# Reshaping a nanobody against a Shewanella metallohydrolase

The target is a D-Ala-D-Ala carboxypeptidase family metallohydrolase from Shewanella.

Target sequence: MYVCKHFKIYELVDKKTYNDRGEKAWQLFDPRLLKLLDQLRELFDAPITVNNWFWGGQFSNRGLRTSASSYYRPYSQHSFGRAVDFDVKGLTADQSREKIIEWFNNGILEIDSITLELGVSWVHIDVRNANNLNTFYP

Starting nanobody, numbered sequentially along the chain: EVQLVESGGGLVQPGGSLRLSCAASGYTVSTYHNGWYRQAPGKGREFVAAITRSGWVAYADSVKGRFTISRDNSKNTVYLQMNSLRAEDTAVYYCAARERGNINYAYWGQGTQVTVSS

Backbone model:
């Protein structure tokens, strides 16, 4: 079980999951995703916002999704604990993706494959079982 | 004024070792992100290694297991230990630095030549 250095579990799950599992919810994630998220936080060296419901914000579905979420899809990478959506303070999603691609290509990210969603105003990244860098559109 | 001065380059046989130093002034090495890049003739500058403000380290795939980045805060110096050197490592090596909140390196040294040749 990997536990993020830079994130609390309530930033990565919805309120129901947090209430039901607390710190055990770390077990619901692919550790490759969690390690990647910590590396990105180190490299950006800026606040990264996934969920913010814990502080009264509107985001609760940017990490793990369960059948309690209206955004739930059974085969979504979010449902497998392999995806996060986020914003980096001070950067647009395009700027953030450009750096992530640069870091992936030069080997600084300790992972064999990432997948990015293009054309949206947040960063979606997942660690689906694929090869190399992949992109898709909504 | 931020300044970075590299040293420790030279001629070495394949399989040999060198330690590069980057003496920094105008900032404290632990408060910035530091990195090493290299450039071979006729090629673009490529990433080699990085050490973040928190001390997390990362390496290009081509040097993993052979090179080690470190810093000595008491000497305000960043190091690159290069072992098992190959001809492909021949390049000018540059030290670079960036402050918190800047995702691009703003400060660069003059470079030091590393030549790996039998």
């Amino acid at each position: 079980m990997y536990v993020c250095k830079h994130f609390k579990i309530y930033e990565l799950v919805d309120k129901k999951t947090y209430n039901d599992r607390g710190e055990k919810a770390w077990q619901l994630f692919d550790p490759r995703l969690l390690k990647l998220l910590d590396q990105l936080r180190e490299l950006f060296d800026a606040p990264i916002t996934v969920n913010n419901w814990f502080w009264g914000g509107q985001f609760s579905n940017r990490g793990l999704r369960t059948s309690a979420s209206s955004y739930y899809r059974p085969y979504s990478q979010h449902s497998f604990g392999r995806a996060v959506d986020f914003d980096v303070k001070g950067l647009t999603a395009d700027q953030s993706r450009e750096k992530i691609i640069e870091w992936f290509n030069n080997g600084i990210l300790e992972i064999d494959s990432i997948t990015l969603e293009l054309g949206v105003s947040w960063v979606h990244i997942d660690v689906r079982n694929a090869n190399n860098l992949n992109t898709f559109y909504p | 004024e931020v300044q970075l001065v590299e040293s420790g380059g030279g001629l070495v046989q394949p399989g040999g070792s060198l330690r590069l130093s980057c003496a920094a002034s105008g900032y404290t090495v632990s408060t910035y992100h530091n990195g090493w890049y290299r450039q071979a003739p006729g090629k673009g500058r490529e990433f080699v290694a990085a050490i973040t403000r928190s001390g997390w380290v990362a390496y290009a795939d081509s040097v993993k297991g052979r090179f080690t980045i470190s810093r000595d805060n008491s000497k305000n110096t960043v190091y690159l230990q290069m072992n098992s050197l190959r001809a492909e490592d021949t390049a000018v090596y540059y030290c670079a630095a960036r402050e918190r909140g800047n995702i691009n390196y703003a400060y660069w040294g003059q470079g030091t030549q590393v030549t790996v040749s039998s």

Every effect on binding is judged from computed models of the complex, so neither structures nor outcomes are measured.

## Step 1: Ala50Arg

Ala50, in the binder's CDR2, just grazes target Ile108. Were the binder to take on Ala50Arg, the predicted result would be a large loss of binding against the starting design, our first reference.

The variant cannot be placed reliably on the target. A long, charged side chain probably sits poorly beside the hydrophobic isoleucine.

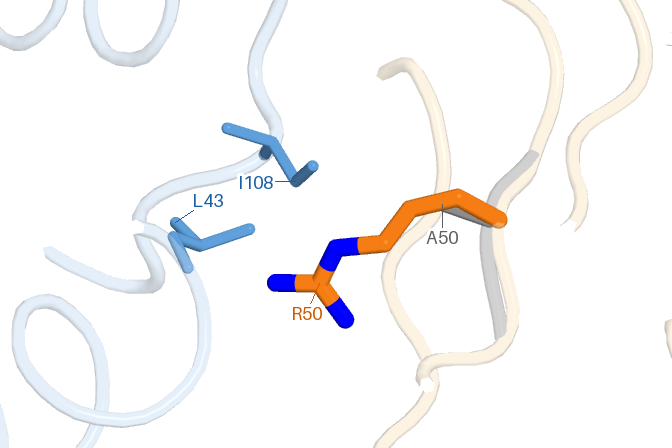
Ala50Arg laid onto the reference pose, with the old side chain gray, the new one orange, and target Leu43 and Ile108 blue. Here and below, any dashes link polar atoms that lie close in one sampled model; some don't hold up in repeat predictions, and the text doesn't count them.

## Step 2: Trp56Gly

Trp56 in CDR2 lies against target Gln39, Glu42, Leu43 and Ile108. As long as Trp56Gly is included, the binder is expected to fall far short of the reference.

No trustworthy complex emerges. Glycine has no side chain to cover the surface under the indole ring, so the replacement likely removes a central anchor. Trp56 stays.

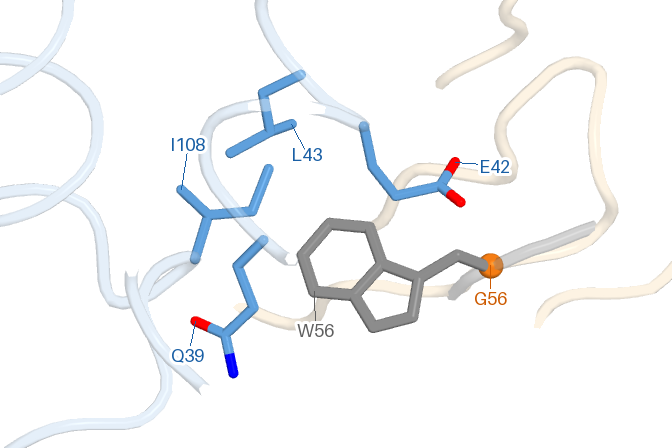
Trp56Gly laid onto the reference pose, beside target Gln39, Glu42, Leu43 and Ile108.

## Step 3: Arg53Lys

Arg53 in CDR2 forms a salt bridge with target Asp45. The Arg53Lys variant is one to drop, as it is predicted to bind much worse.

Although the positive charge survives, the binding arrangement becomes uncertain. Charge alone seems insufficient here, and arginine's broad, flat end may offer something that lysine's compact tip cannot.

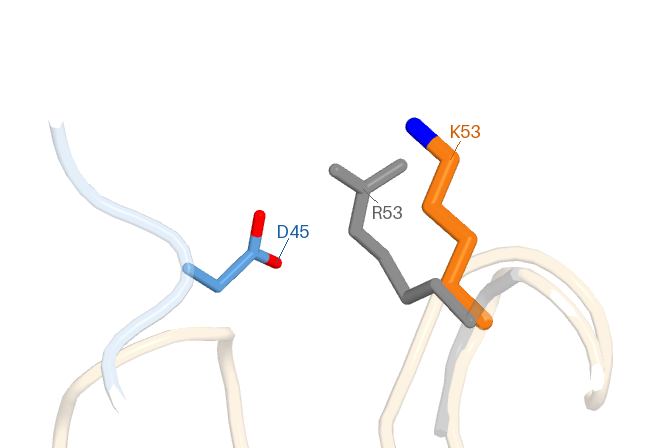
Arg53Lys superimposed on the reference pose, next to target Asp45.

## Step 4: Ser54Thr and Val57Tyr

In CDR2, Ser54 hydrogen-bonds to target Glu42, while Val57 only brushes target Glu110. In the modelled complex, Ser54Thr with Val57Tyr is an affinity-reducing change, and neither is kept.

Thr54 retains the hydrogen bond, and Tyr57 still makes only marginal contact with Glu110. The contacts do not explain the decline, and either replacement could be responsible.

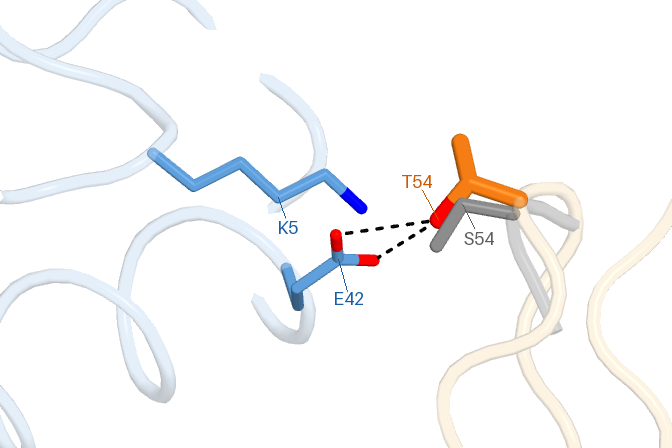
Ser54Thr with target Lys5 and Glu42.

## Step 5: Arg98Trp

Arg98 in the binder's CDR3 hydrogen-bonds to the backbone of target Leu43. Once Arg98Trp is introduced, the predicted interaction weakens sharply, so the reference stands.

The variant has no dependable placement. Arginine can extend a donor toward a backbone carbonyl on a long, flexible arm, a reach that bulky tryptophan probably cannot reproduce.

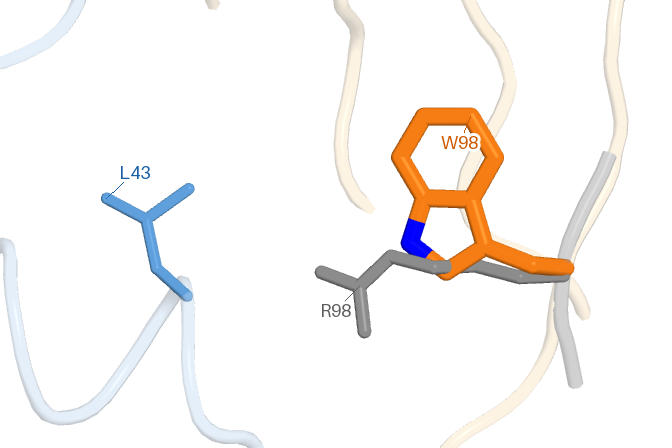
Arg98Trp laid onto the reference pose, near target Leu43.

## Step 6: Asn104Gly

Asn104 in CDR3 hydrogen-bonds to target Lys99. Were the binder to adopt Asn104Gly, the result would be a steep fall in computed binding, so asparagine is retained.

How this variant would sit is unclear. Glycine removes the side-chain amide and frees the backbone, so the cost may come from the missing bond, a looser loop, or both.

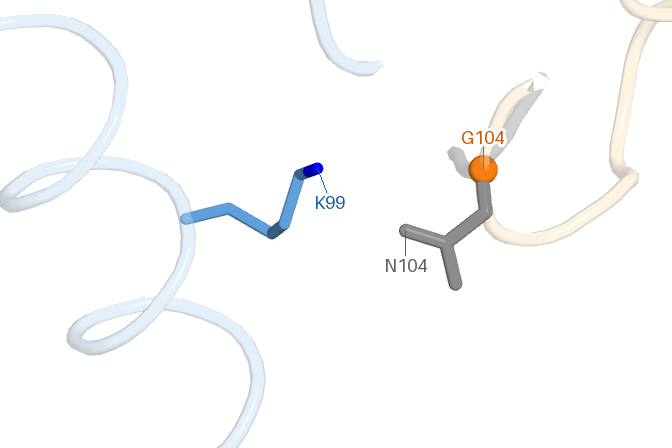
Asn104Gly superimposed on the reference pose, with target Lys99.

## Step 7: Ala50Leu and Arg53Tyr

These CDR2 replacements alter Ala50, which grazes target Ile108, and Arg53, the salt-bridge partner of target Asp45. As long as both are included, the binder is predicted to outbind the reference, and this variant becomes the new reference.

Leu50 now rests against Ile108, and Tyr53 lies against Asp45 in place of the salt bridge. CDR3 contacts shift too. The backbone of binder Gly101 gains a hydrogen bond to Asp45, and binder Ile103 leaves target Leu91 for Phe44 and Trp103. Target Lys99 loses its hydrogen bonds to binder Asn104 and the Ile103 backbone.

Better hydrophobic packing plausibly outweighs the lost polar bonds, with tyrosine's ring supplying a flat face as arginine did. Neither replacement can be credited alone.

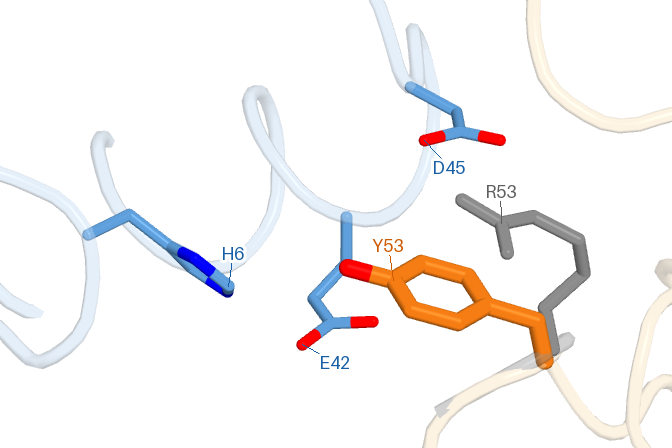
Arg53Tyr with target His6, Glu42 and Asp45.

## Step 8: Ala58Gly

Ala58 in CDR2 sets its methyl group against target Ile108. The Ala58Gly variant is discarded, with weaker predicted binding than the reference.

Gly58 hardly reaches the isoleucine. Even a single methyl appears to be useful on this hydrophobic patch.

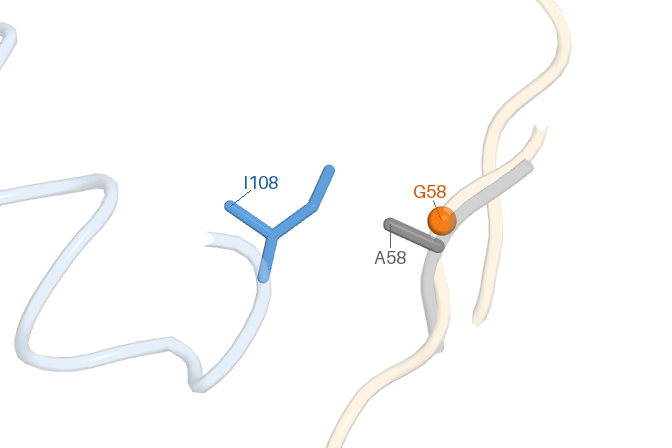
Ala58Gly beside target Ile108.

## Step 9: Tyr59Asn

Tyr59 in CDR2 sits at the edge of the interface, skimming target Asn106 and Gly107. For the modelled complex, Tyr59Asn is an affinity-enhancing change, and it joins Leu50 and Tyr53 in the reference.

Asn59 touches the same residues just as lightly, so the contacts leave the gain unexplained. An indirect effect on the neighbouring binder backbone is one possibility.

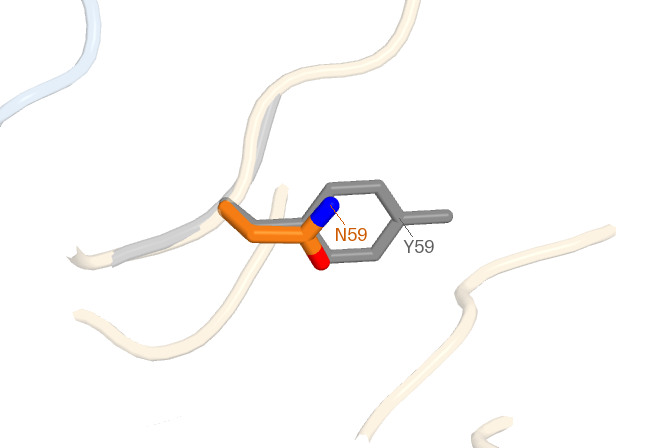
Tyr59Asn, with no target residue close enough to be drawn.

## Step 10: Arg100Ser

Arg100 in CDR3 both presses against target Asp45 and forms a salt bridge with it. Once Arg100Ser is introduced, the computed interaction becomes much weaker, and the replacement is set aside.

Ser100 still hydrogen-bonds to Asp45, but the packing and charge pairing disappear, as does the backbone bond from binder Gly101. A small, neutral hydroxyl seems a poor substitute for arginine in the network around this carboxylate.

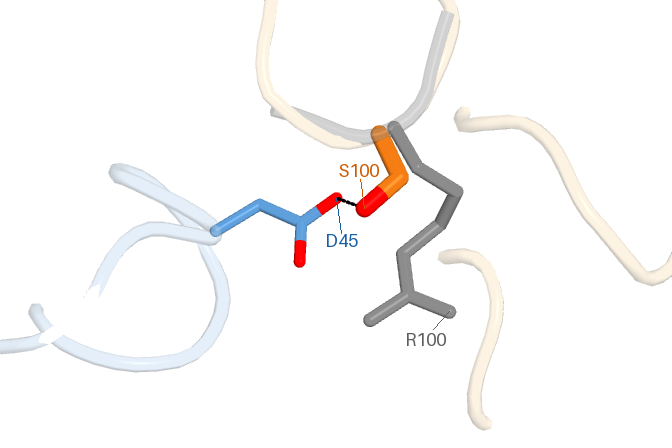
Arg100Ser next to target Asp45.

## Step 11: Leu50Phe and Ser54Val

In the current reference, CDR2's Leu50 nestles against target Leu43 and Ile108, and Ser54 hydrogen-bonds to target Glu42. Were the binder to take on Leu50Phe and Ser54Val, a large loss of binding would be expected. Neither is carried forward.

The complex can no longer be modelled with confidence. Phenylalanine may be too large for leucine's space, and valine has no hydroxyl to offer the glutamate, but these effects cannot be separated.

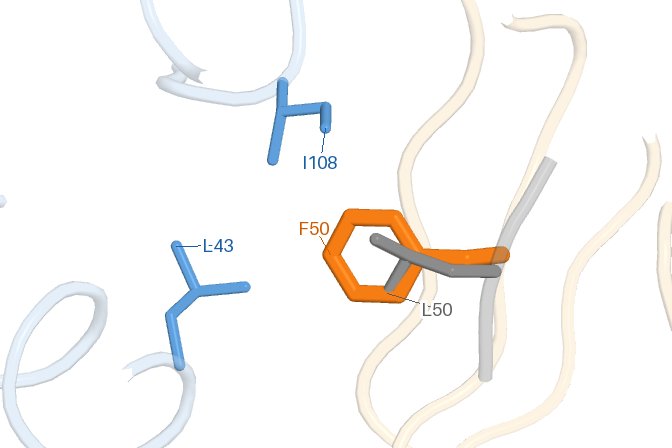
Leu50Phe with target Leu43 and Ile108.

## Step 12: Ala58Pro

This replacement returns to CDR2's Ala58, which contacts target Ile108. As long as Ala58Pro is included, predicted binding will trail the reference by a wide margin, so alanine remains.

Pro58 still meets Ile108, but its neighbours rearrange. Binder Trp56 leaves Ile108 and gains packing and a hydrogen bond with target Glu110. Binder Leu50 loses target Leu43, while Tyr53 gains contact with target Glu42. Proline's rigid ring probably distorts CDR2, and the new contacts apparently fail to repay the lost hydrophobic ones.

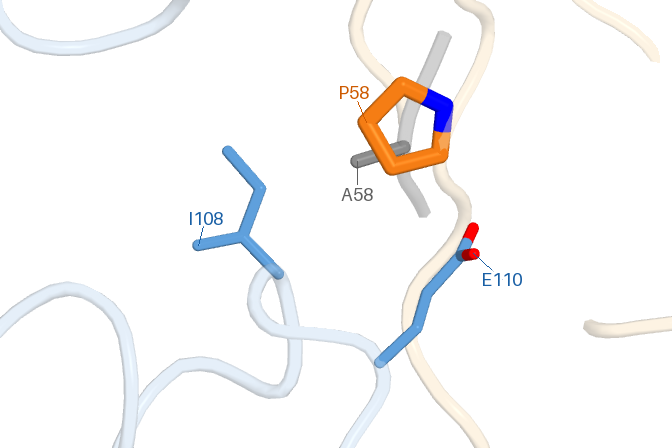
Ala58Pro with target Ile108 and Glu110.

## Step 13: Gly101Pro

Gly101 in CDR3 hydrogen-bonds to target Asp45 through its backbone. The Gly101Pro variant is dropped, since its modelled binding is far poorer.

No convincing bound arrangement is found. Proline lacks a backbone NH and cannot adopt many of glycine's conformations, so it likely disrupts the bond or the turn that presents it.

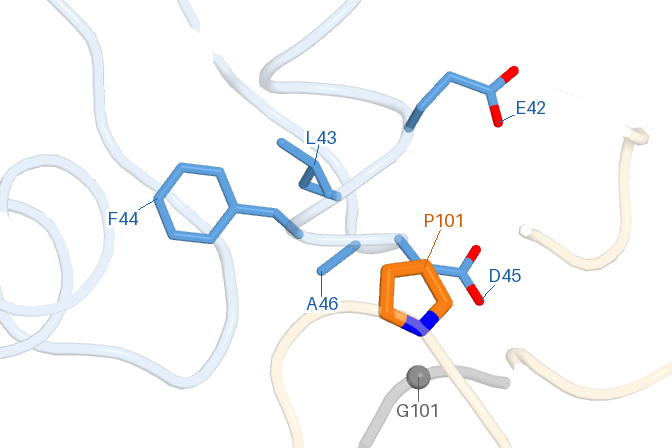
Gly101Pro laid onto the reference pose, alongside target Glu42 through Ala46.

## Step 14: Tyr53Gln

Tyr53 in CDR2 leans on target Asp45. For the binder in complex with the target, Tyr53Gln is predicted to be a strongly affinity-reducing change, leaving the reference as it is.

The variant's position is too uncertain to assign contacts. Together with the earlier lysine result, this suggests that a flexible polar chain cannot stand in for the broad, flat group of tyrosine or arginine.

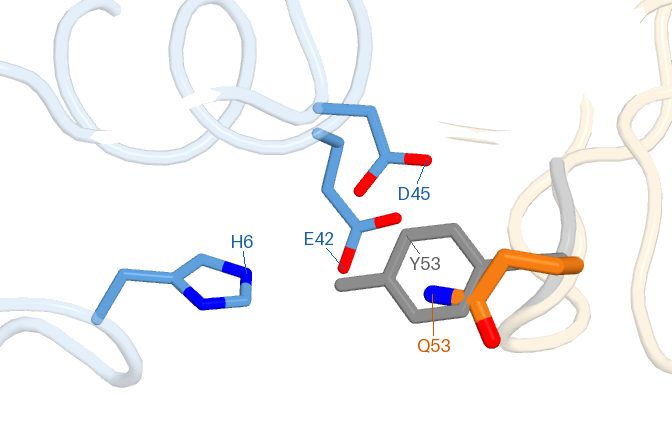
Tyr53Gln superimposed on the reference pose, with target His6, Glu42 and Asp45.

## Step 15: Tyr53Asn and Ser54Tyr

These adjacent CDR2 residues face acidic partners, with Tyr53 lying against target Asp45 and Ser54 bonding to target Glu42. Once Tyr53Asn and Ser54Tyr are introduced, the modelled interaction weakens greatly, and the pair is rejected.

There is no reliable structure to inspect. Asparagine may cover too little surface at position 53, while tyrosine may crowd a site suited to a short hydroxyl side chain. Either could account for the loss.

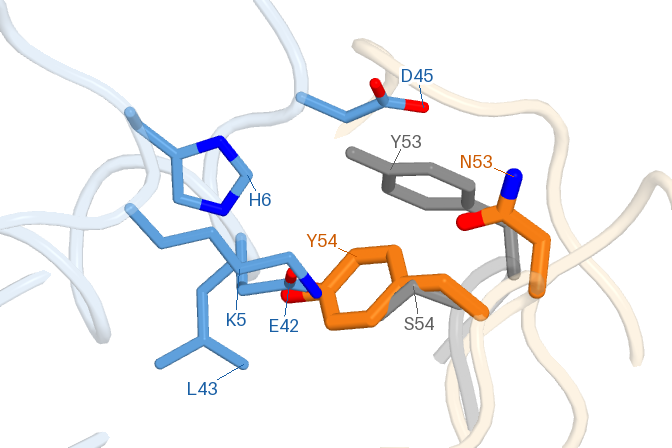
Tyr53Asn and Ser54Tyr laid onto the reference pose, near target Lys5, His6, Glu42, Leu43 and Asp45.

## Step 16: Tyr53Lys and Gly101Phe

Tyr53 in CDR2 and Gly101 in CDR3 both engage target Asp45, through packing and a backbone hydrogen bond respectively. Were the binder to acquire Tyr53Lys and Gly101Phe, the predicted result would be a severe loss of binding, so the reference is unchanged.

The binding mode is unresolved. Lysine already fares badly at position 53 in step 3, and phenylalanine may crowd the CDR3 turn, though this pair cannot show how much each contributes.

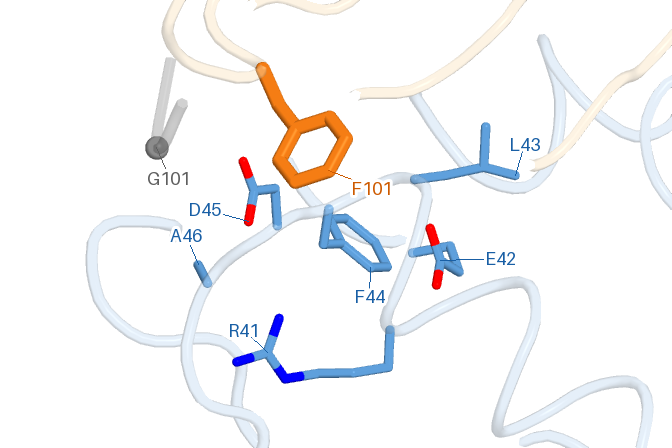
Gly101Phe superimposed on the reference pose, alongside target Arg41 through Ala46.

## The resulting design

The best design carries Ala50Leu, Arg53Tyr and Tyr59Asn. Its predicted binding is far better than that of the starting nanobody, and its interface is modelled with confidence.

Final sequence: EVQLVESGGGLVQPGGSLRLSCAASGYTVSTYHNGWYRQAPGKGREFVALITYSGWVANADSVKGRFTISRDNSKNTVYLQMNSLRAEDTAVYYCAARERGNINYAYWGQGTQVTVSS

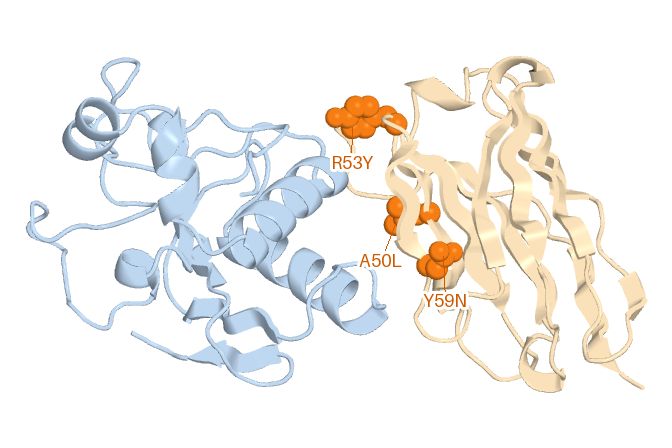
The whole final complex, with the target pale blue, the binder pale orange, and side chains that differ from the start as orange spheres.

## What this target wants from a binder

The predictions favor close hydrophobic cover over target Leu43 and Ile108, supplied by a large aromatic at binder position 56, leucine at 50 and alanine at 58. Framework Phe47 adds contact with target Asn106 and Ile108, while binder Ile103 covers target Phe44, Lys99 and Trp103.

They also favor surrounding the target's acidic residues with well-placed partners. Glu42 takes hydrogen bonds from the binder's small Thr52 and Ser54. Asp45 is met by binder His33, a flat side chain at 53, arginine at 100 and the backbone of glycine at 101. Binder Arg98 and Lys64 bond to the target backbone at Leu43 and Gly107 respectively. At the rim, asparagine is preferred to tyrosine at binder position 59, for reasons that remain unclear.

On the binder, the models argue against arginine at 50, lysine or glutamine at 53, glycine or proline at 58, proline at 101, and giving up Trp56, Arg98 or Arg100. Glycine at 104 is also disfavored, at least in the starting design. Keeping a charge or a single hydrogen bond is no guarantee of keeping predicted affinity, which seems to depend as much on side-chain shape and on the neighbouring contacts.